User: A phenylalanine lies among the helices of a bacterial anti-sigma factor antagonist, at the site where a nanobody is modelled.

The target sequence is: MEILKTEEHGVIILSPDGRLDSNSAPILEQEIGLIDSDDKGHHLLLDFSRVEYISSAGLRVVLKTVKERQTASKAFAVSNMQDHVREVFEISGFDSYVTIHHDTLKAIESFKV

The starting nanobody is: QVQLVESGGGLVQAGGSLRLSCAASGRTDDIFYMGWFRQAQGKEREFVATIFTILDITYYTNSVKGRFTISRDDATNTVYLQMNSLKPEDTAIYYCAALLFGSPSLVPRPELYNYWGQGTQVTVSS

This is the structural model for those sequences.
């Protein structure tokens, strides 16, 4: 799994490509952990436009990130989910715990103070 | 796989307290819920309490609210059930259980839990 990292207006954007499953979920979790160790206070956006599949292991990483960033008072959201990936969140009921945007621009605007 | 080992059961007088522990080992990373069910003699297994391991959200059956507290130690993969103000009707075998994945509405449903401990007896005398 490749993860593109960009930064825009104090928001770090991670863009994973491919399947978010039990083999690849640790890779994303490690990248988030590296960002969280940074004391710059950046907000985090996961751009899921290229995420084709998510397993329970991937869901766990997303939900864990919600908890950890809420505890640190750092904003977190996910954007650009493909329909079938978004349905996994909705069917499981976990969409109520995660800020989800249809597009990246709206997500970045939501972080502005 | 996941192994669950309960401890802390025993005999206690009504009004007393016990603390149950459930240590999880093996592939515990994928567990969304850990908690407790109980079975009194001649009855079905019933839900007691469960914790959502990722967000630490707790769920209780009505008869134990305010008396029982579920908690978790992430470092040791151990879930605790603090049982206060015990009553004779709390007498049962207490089972630790783990649910790998599901929505919160599935928490009370014992048939959906993937892993079970062997149980620990709790007896509350009058």

How do they meet?

Expert: All structures and outcomes here come from computation, and none has been checked by experiment. Numbering is sequential along each chain, not by an antibody scheme.

That phenylalanine, target Phe94, touches all three binder loops, through Phe32 in CDR1, Phe52 in CDR2 and Phe101 in CDR3. Nearby, binder Ile54, Leu55 and Ile57 together cover target Arg60, Leu63, Lys67 and Tyr97, while binder Asp29 makes a backbone hydrogen bond with Arg60.

User: What does the binder substitution Phe52Tyr do?

Expert: Phe52 rests against target Phe94. The calculation disfavors tyrosine, so the starting design stays. No reliable pose emerges, perhaps because the added hydroxyl is hard to accommodate against a nonpolar surface.

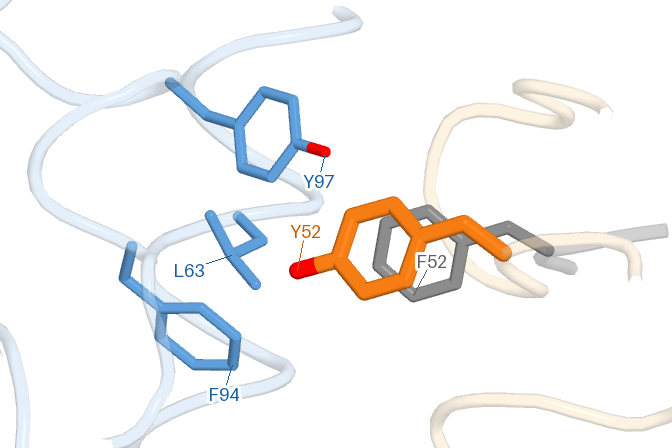
Phe52Tyr near target Leu63, Phe94 and Tyr97, with the old side chain gray, the new one orange and target residues blue. Each close-up shows one of several predicted models, with close polar atoms joined by dashes; the text counts only contacts that most of the models share.

User: What about Phe52Leu, Thr53Asp and Leu106Thr together?

Expert: Of these, only Phe52 has a steady partner, target Phe94. The combination is favored and becomes the best design so far. Leu52 still touches Phe94, Asp53 forms a salt bridge with target Arg60, and binder Ile31 gains a backbone hydrogen bond to that arginine. Thr106 makes no lasting contact. Charge pairing plausibly helps, though no substitution is isolated.

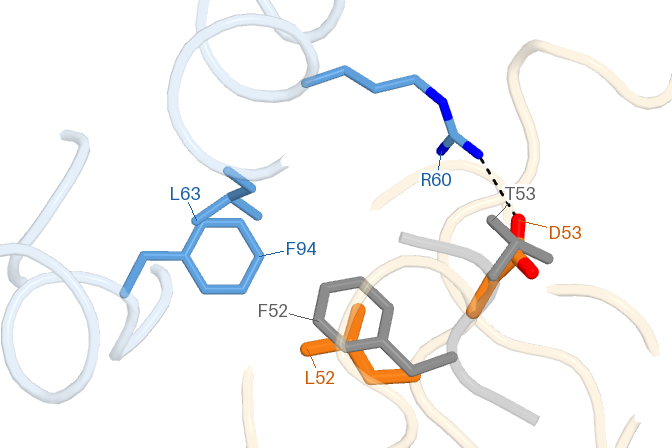
Phe52Leu and Thr53Asp with target Arg60, Leu63 and Phe94.

User: On that design, how do Phe32Ile, Asp56Gly and Thr106Leu fare?

Expert: Phe32 lies against target Ser56, Arg60, Leu63 and Phe94, Asp56 pairs with target Lys67, and Thr106 has no steady partner. This trial is disfavored. Ile32 misses Leu63, glycine loses the salt bridge, and binder Phe101 trades target Phe94 for Val88. Poorer packing may contribute, but the effects cannot be separated.

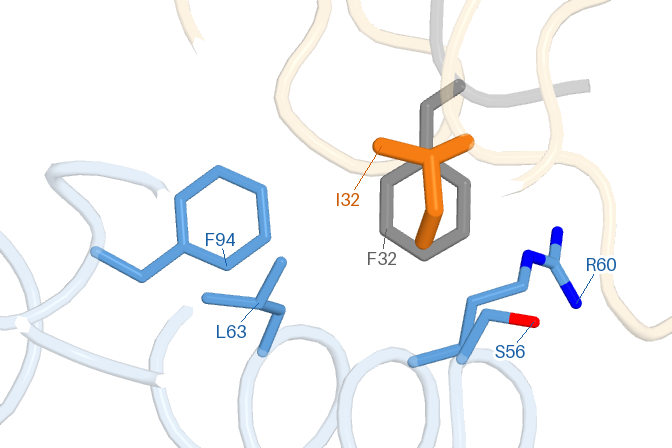
Phe32Ile with target Ser56, Arg60, Leu63 and Phe94.

User: And Phe32Gln, Leu52Tyr and Asp53Tyr?

Expert: Phe32 and Leu52 share target Phe94, and Asp53 pairs with target Arg60. The calculation strongly disfavors the set and cannot place the binder reliably. A nonpolar ring and a negative charge disappear as tyrosine returns to position 52, and any of these could hurt.

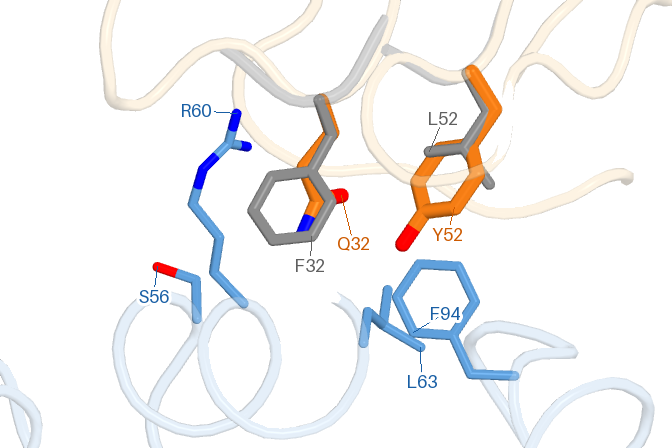
Phe32Gln and Leu52Tyr laid onto the earlier pose, with target Ser56, Arg60, Leu63 and Phe94.

User: What happens with Ile31Tyr and Asp56Glu?

Expert: Ile31 has a backbone hydrogen bond to target Arg60, and Asp56 a salt bridge to target Lys67. The pair is favored and carried forward. Both interactions persist, while binder Thr28 replaces Asp29 in bonding to Arg60 and binder Ile54 leaves target Lys64. Glutamate's longer reach may suit the lysine, but the contacts do not clearly explain the gain.

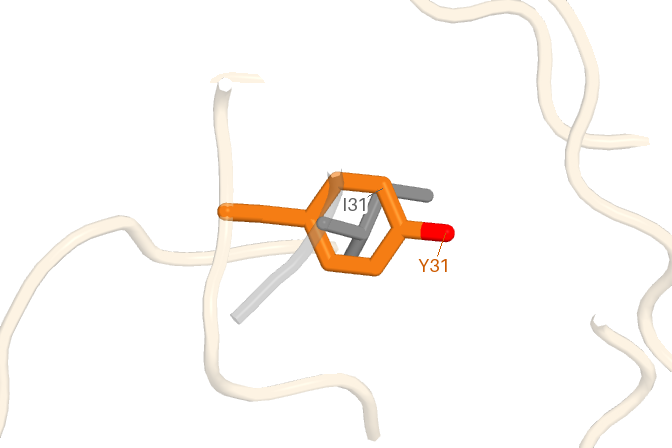
Ile31Tyr, with no target residue close enough to be drawn.

User: What does Leu100Gln do in CDR3?

Expert: Leu100 only grazes target Ser56. Glutamine is favored by the calculation and joins the best design so far. It too just brushes Ser56, but binder Asp30 now hydrogen-bonds to that serine. Binder Asp29 takes back the bond to target Arg60 from Thr28, and Ile54 shifts from Arg60 to target Lys64. The benefit may be indirect, with a polar side chain at the rim letting the loops settle differently.

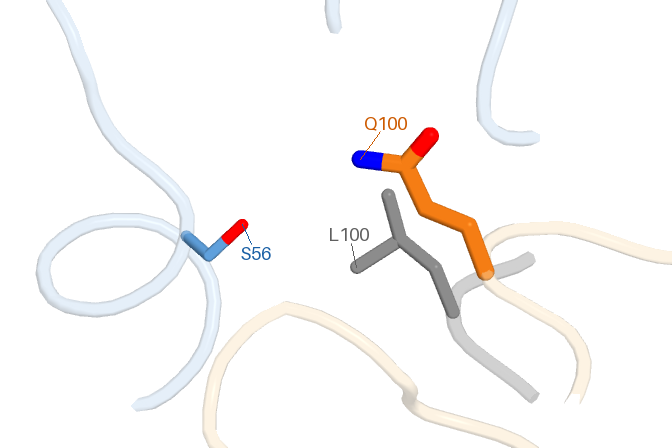
Leu100Gln beside target Ser56.

User: How about Glu56Pro?

Expert: Glu56 lies along target Lys67 and pairs with its charge. Proline is strongly disfavored. It makes no steady contact, and binder Asp30 loses its bond to target Ser56. Beyond removing a charge, proline restricts the backbone and lacks an amide hydrogen, so it may distort CDR2.

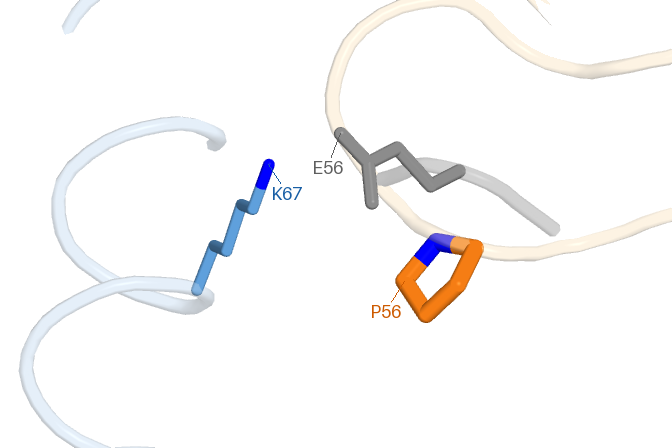
Glu56Pro beside target Lys67.

User: And Leu52Val with Ile54Met?

Expert: Leu52 now touches target Phe94 and Tyr97, while Ile54 meets target Leu63 and Lys64. The calculation heavily disfavors the pair, yielding no dependable pose. Valine may be too short to reach the rings, or flexible methionine may fit the helix poorly.

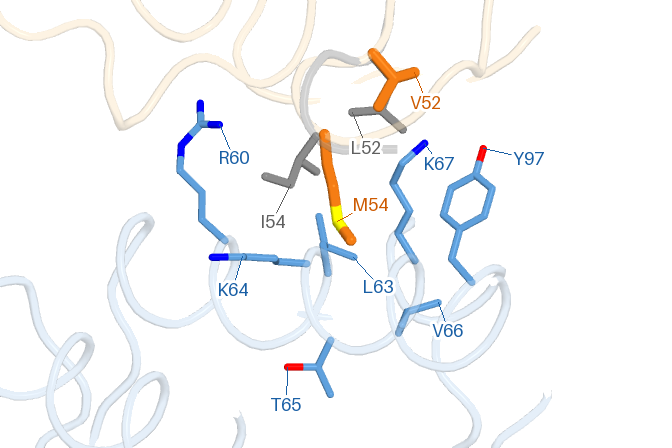
Leu52Val and Ile54Met laid onto the earlier pose, near target residues including Leu63, Lys64 and Tyr97.

User: What comes of Ile57Tyr?

Expert: Ile57 sits against target Tyr97. This substitution is disfavored. The new ring still touches Tyr97 and binder Ile54 gains contacts, but Asp30 releases target Ser56. The extra bulk may nudge the binder into a less suitable position.

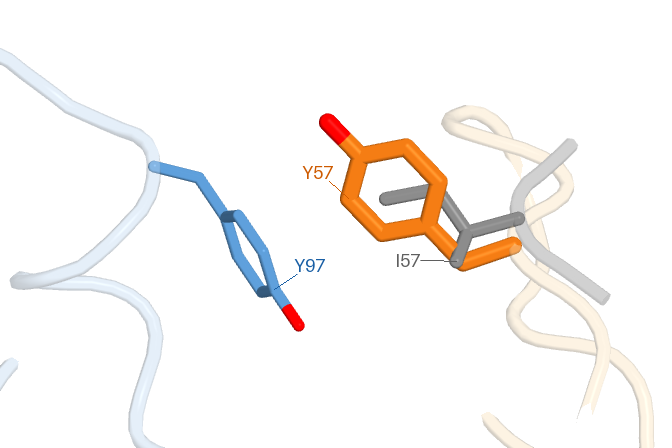
Ile57Tyr beside target Tyr97.

User: What if Leu52Tyr comes with Tyr59Asn?

Expert: Leu52 contacts target Phe94 and Tyr97, and binder Tyr59 hydrogen-bonds to Tyr97. The trial is strongly disfavored, with no trustworthy placement. That fits the earlier trouble with tyrosine at 52, although asparagine may also be too short to keep the hydrogen bond.

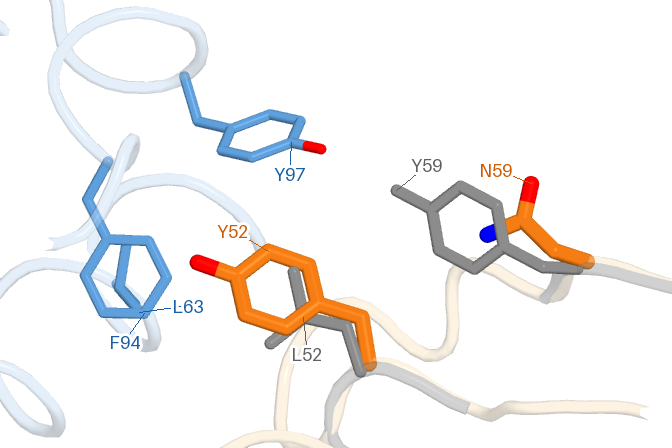
Leu52Tyr and Tyr59Asn laid onto the earlier pose, with target Leu63, Phe94 and Tyr97.

User: And Tyr33Leu with Tyr59Trp?

Expert: Tyr33 skims target Phe94, while Tyr59 has its bond to target Tyr97. These are sharply disfavored, and the pose is uncertain. Tryptophan is bulkier and lacks the hydroxyl, while Tyr33 might support the neighboring loops, so either change could be responsible.

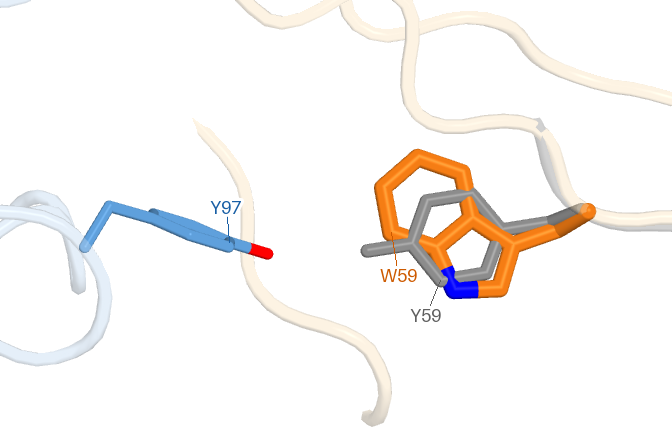
Tyr59Trp laid onto the earlier pose, beside target Tyr97.

User: How does Phe101Leu fare alone?

Expert: Phe101 nestles against target Leu59, Ser92 and Phe94. The calculation strongly disfavors leucine. It reaches the same residues, though binder Asp30 loses its bond to target Ser56. A broad, flat ring probably fills this space more fully than a smaller branched chain with the same neighbors.

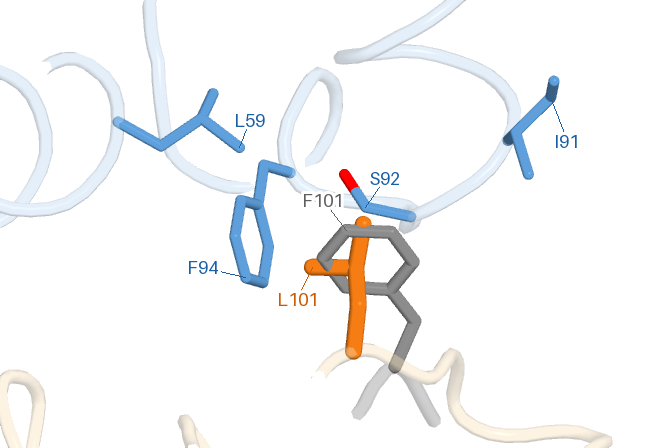
Phe101Leu with target Leu59, Ile91, Ser92 and Phe94.

User: What about Tyr31Phe, Glu56Asn and Gly102Ser?

Expert: Tyr31 has a backbone bond to target Arg60, Glu56 pairs with target Lys67, and Gly102 lightly touches target Ser92. Together the substitutions are heavily disfavored. Phe31 keeps its bond, Asn56 and Ser102 make only glancing contact, and binder Asp29 and Asp30 lose their hydrogen bonds. A loosened CDR1 may matter, but the cause is unresolved.

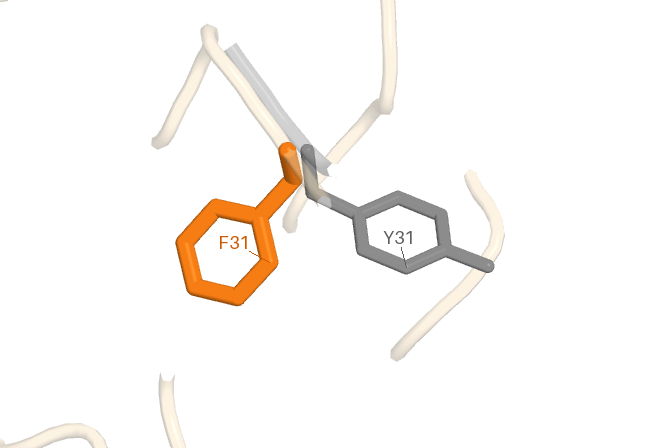
Tyr31Phe, with no target residue near enough to be drawn.

User: And Asp29Leu, Phe32Asn and Tyr33Phe?

Expert: Asp29 bonds to target Arg60, Phe32 spans target Ser56, Leu59, Arg60, Leu63 and Phe94, and Tyr33 grazes Phe94. The calculation strongly disfavors this set and finds no convincing pose. Replacing the central ring with a small polar amide is a likely cost, though it is not isolated.

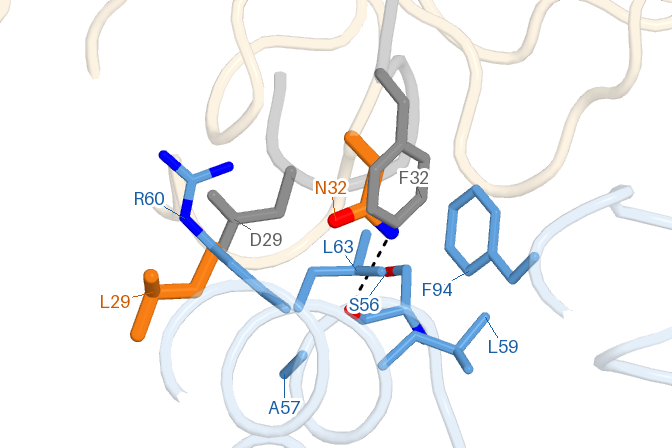
Phe32Asn and Asp29Leu with target Ser56, Ala57, Leu59, Arg60, Leu63 and Phe94.

User: What do Phe32Ile, Asp53Thr and Phe101Leu do?

Expert: Both rings touch target Leu59 and Phe94, and Asp53 pairs with target Arg60. The variant is disfavored by a wide margin. Ile32 keeps only Arg60 and Phe94, Leu101 moves to target Ser56, and Thr53 offers a hydrogen bond in place of the salt bridge. The nonpolar center seems underfilled, although Phe101Leu is already costly alone.

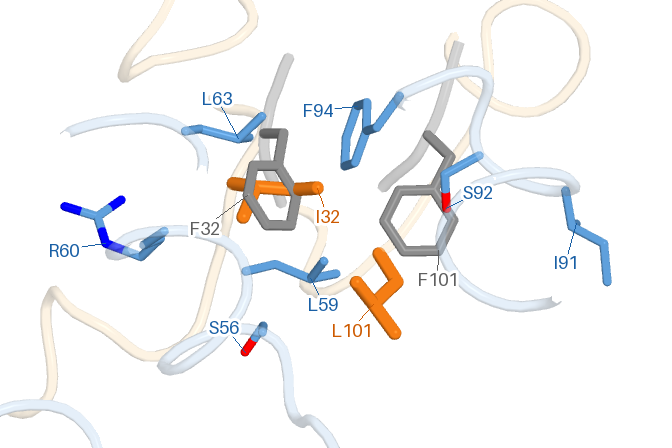
Phe32Ile and Phe101Leu near target residues including Ser56, Leu59, Arg60 and Phe94.

User: How about Asp53Glu with Ile57Glu?

Expert: Asp53 pairs with target Arg60, and Ile57 leans on target Tyr97. The calculation disfavors the change. Glu53 loses the salt bridge despite keeping the charge, while Glu57 stays against Tyr97. Length may matter at 53, and a carboxylate may be a poor partner for the ring.

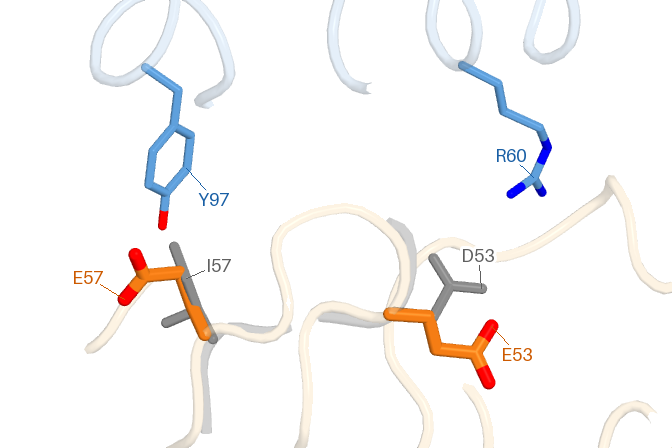
Asp53Glu and Ile57Glu with target Arg60 and Tyr97.

User: What happens with Leu55Tyr?

Expert: Leu55 fits against target Leu63 and Tyr97. Tyrosine is strongly disfavored, leaving no reliable pose. Its long, rigid side chain probably crowds a space that suits leucine.

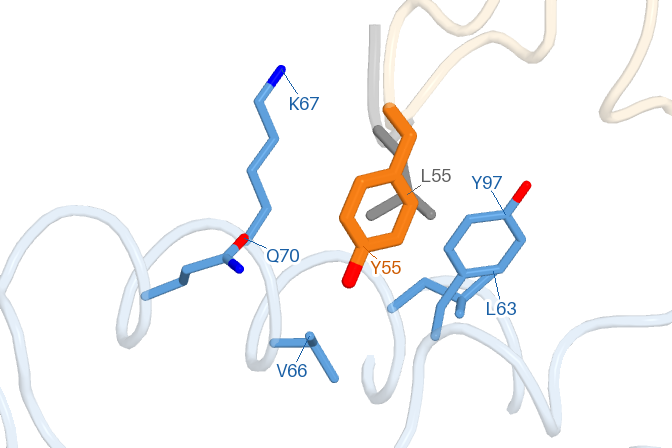
Leu55Tyr laid onto the earlier pose, with target Leu63, Val66, Lys67, Gln70 and Tyr97.

User: And Glu56Tyr?

Expert: Glu56 has both packing and a salt bridge with target Lys67. The calculation is about neutral, so glutamate stays. Tyr56 hardly meets the lysine, but binder Ile54 gains a backbone hydrogen bond to it and Leu55 settles against it. These may compensate. The salt bridge thus looks replaceable, suggesting that proline's penalty involves backbone shape.

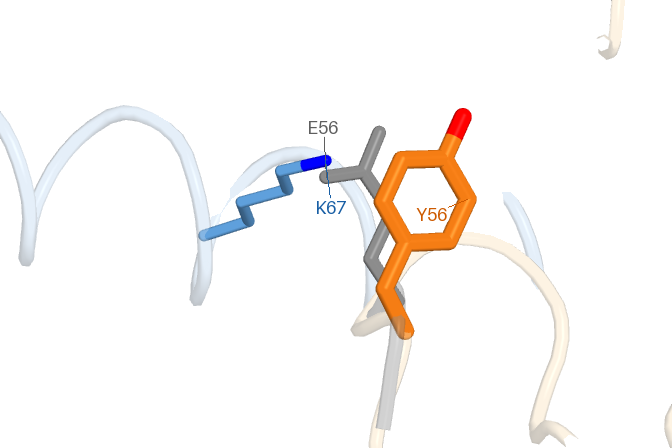
Glu56Tyr beside target Lys67.

User: Which design comes out best overall?

Expert: It carries Ile31Tyr, Phe52Leu, Thr53Asp, Asp56Glu, Leu100Gln and Leu106Thr. The calculation strongly favors it over the start, with moderate confidence in the predicted interface.

Its sequence is: QVQLVESGGGLVQAGGSLRLSCAASGRTDDYFYMGWFRQAQGKEREFVATILDILEITYYTNSVKGRFTISRDDATNTVYLQMNSLKPEDTAIYYCAALQFGSPSTVPRPELYNYWGQGTQVTVSS

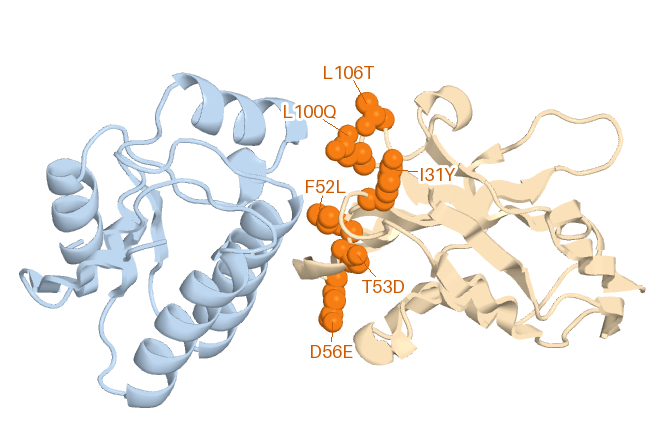
The whole final complex, with the target pale blue, the binder pale orange and side chains that differ from the start as orange spheres.

User: What does this target want from a binder?

Expert: The predictions favor a well-filled nonpolar center, with binder Phe32 and Phe101 against target Leu59 and Phe94. The evidence is direct for Phe101, whereas Phe32 changes only alongside other residues. Beside them, the favored design uses aliphatic Leu52, Ile54, Leu55 and Ile57 to cover the patch around target Leu63 and Tyr97.

At the rim, they favor polar partners: binder Asp53 and CDR1 backbone hydrogen bonds for target Arg60, Asp30 for target Ser56, and Tyr59 for target Tyr97. Glutamine is preferred to leucine at binder position 100, and binder position 56 accepts glutamate or tyrosine.

They argue against tyrosine at binder positions 52, 55 and 57, proline at 56, and smaller replacements for the central phenylalanines.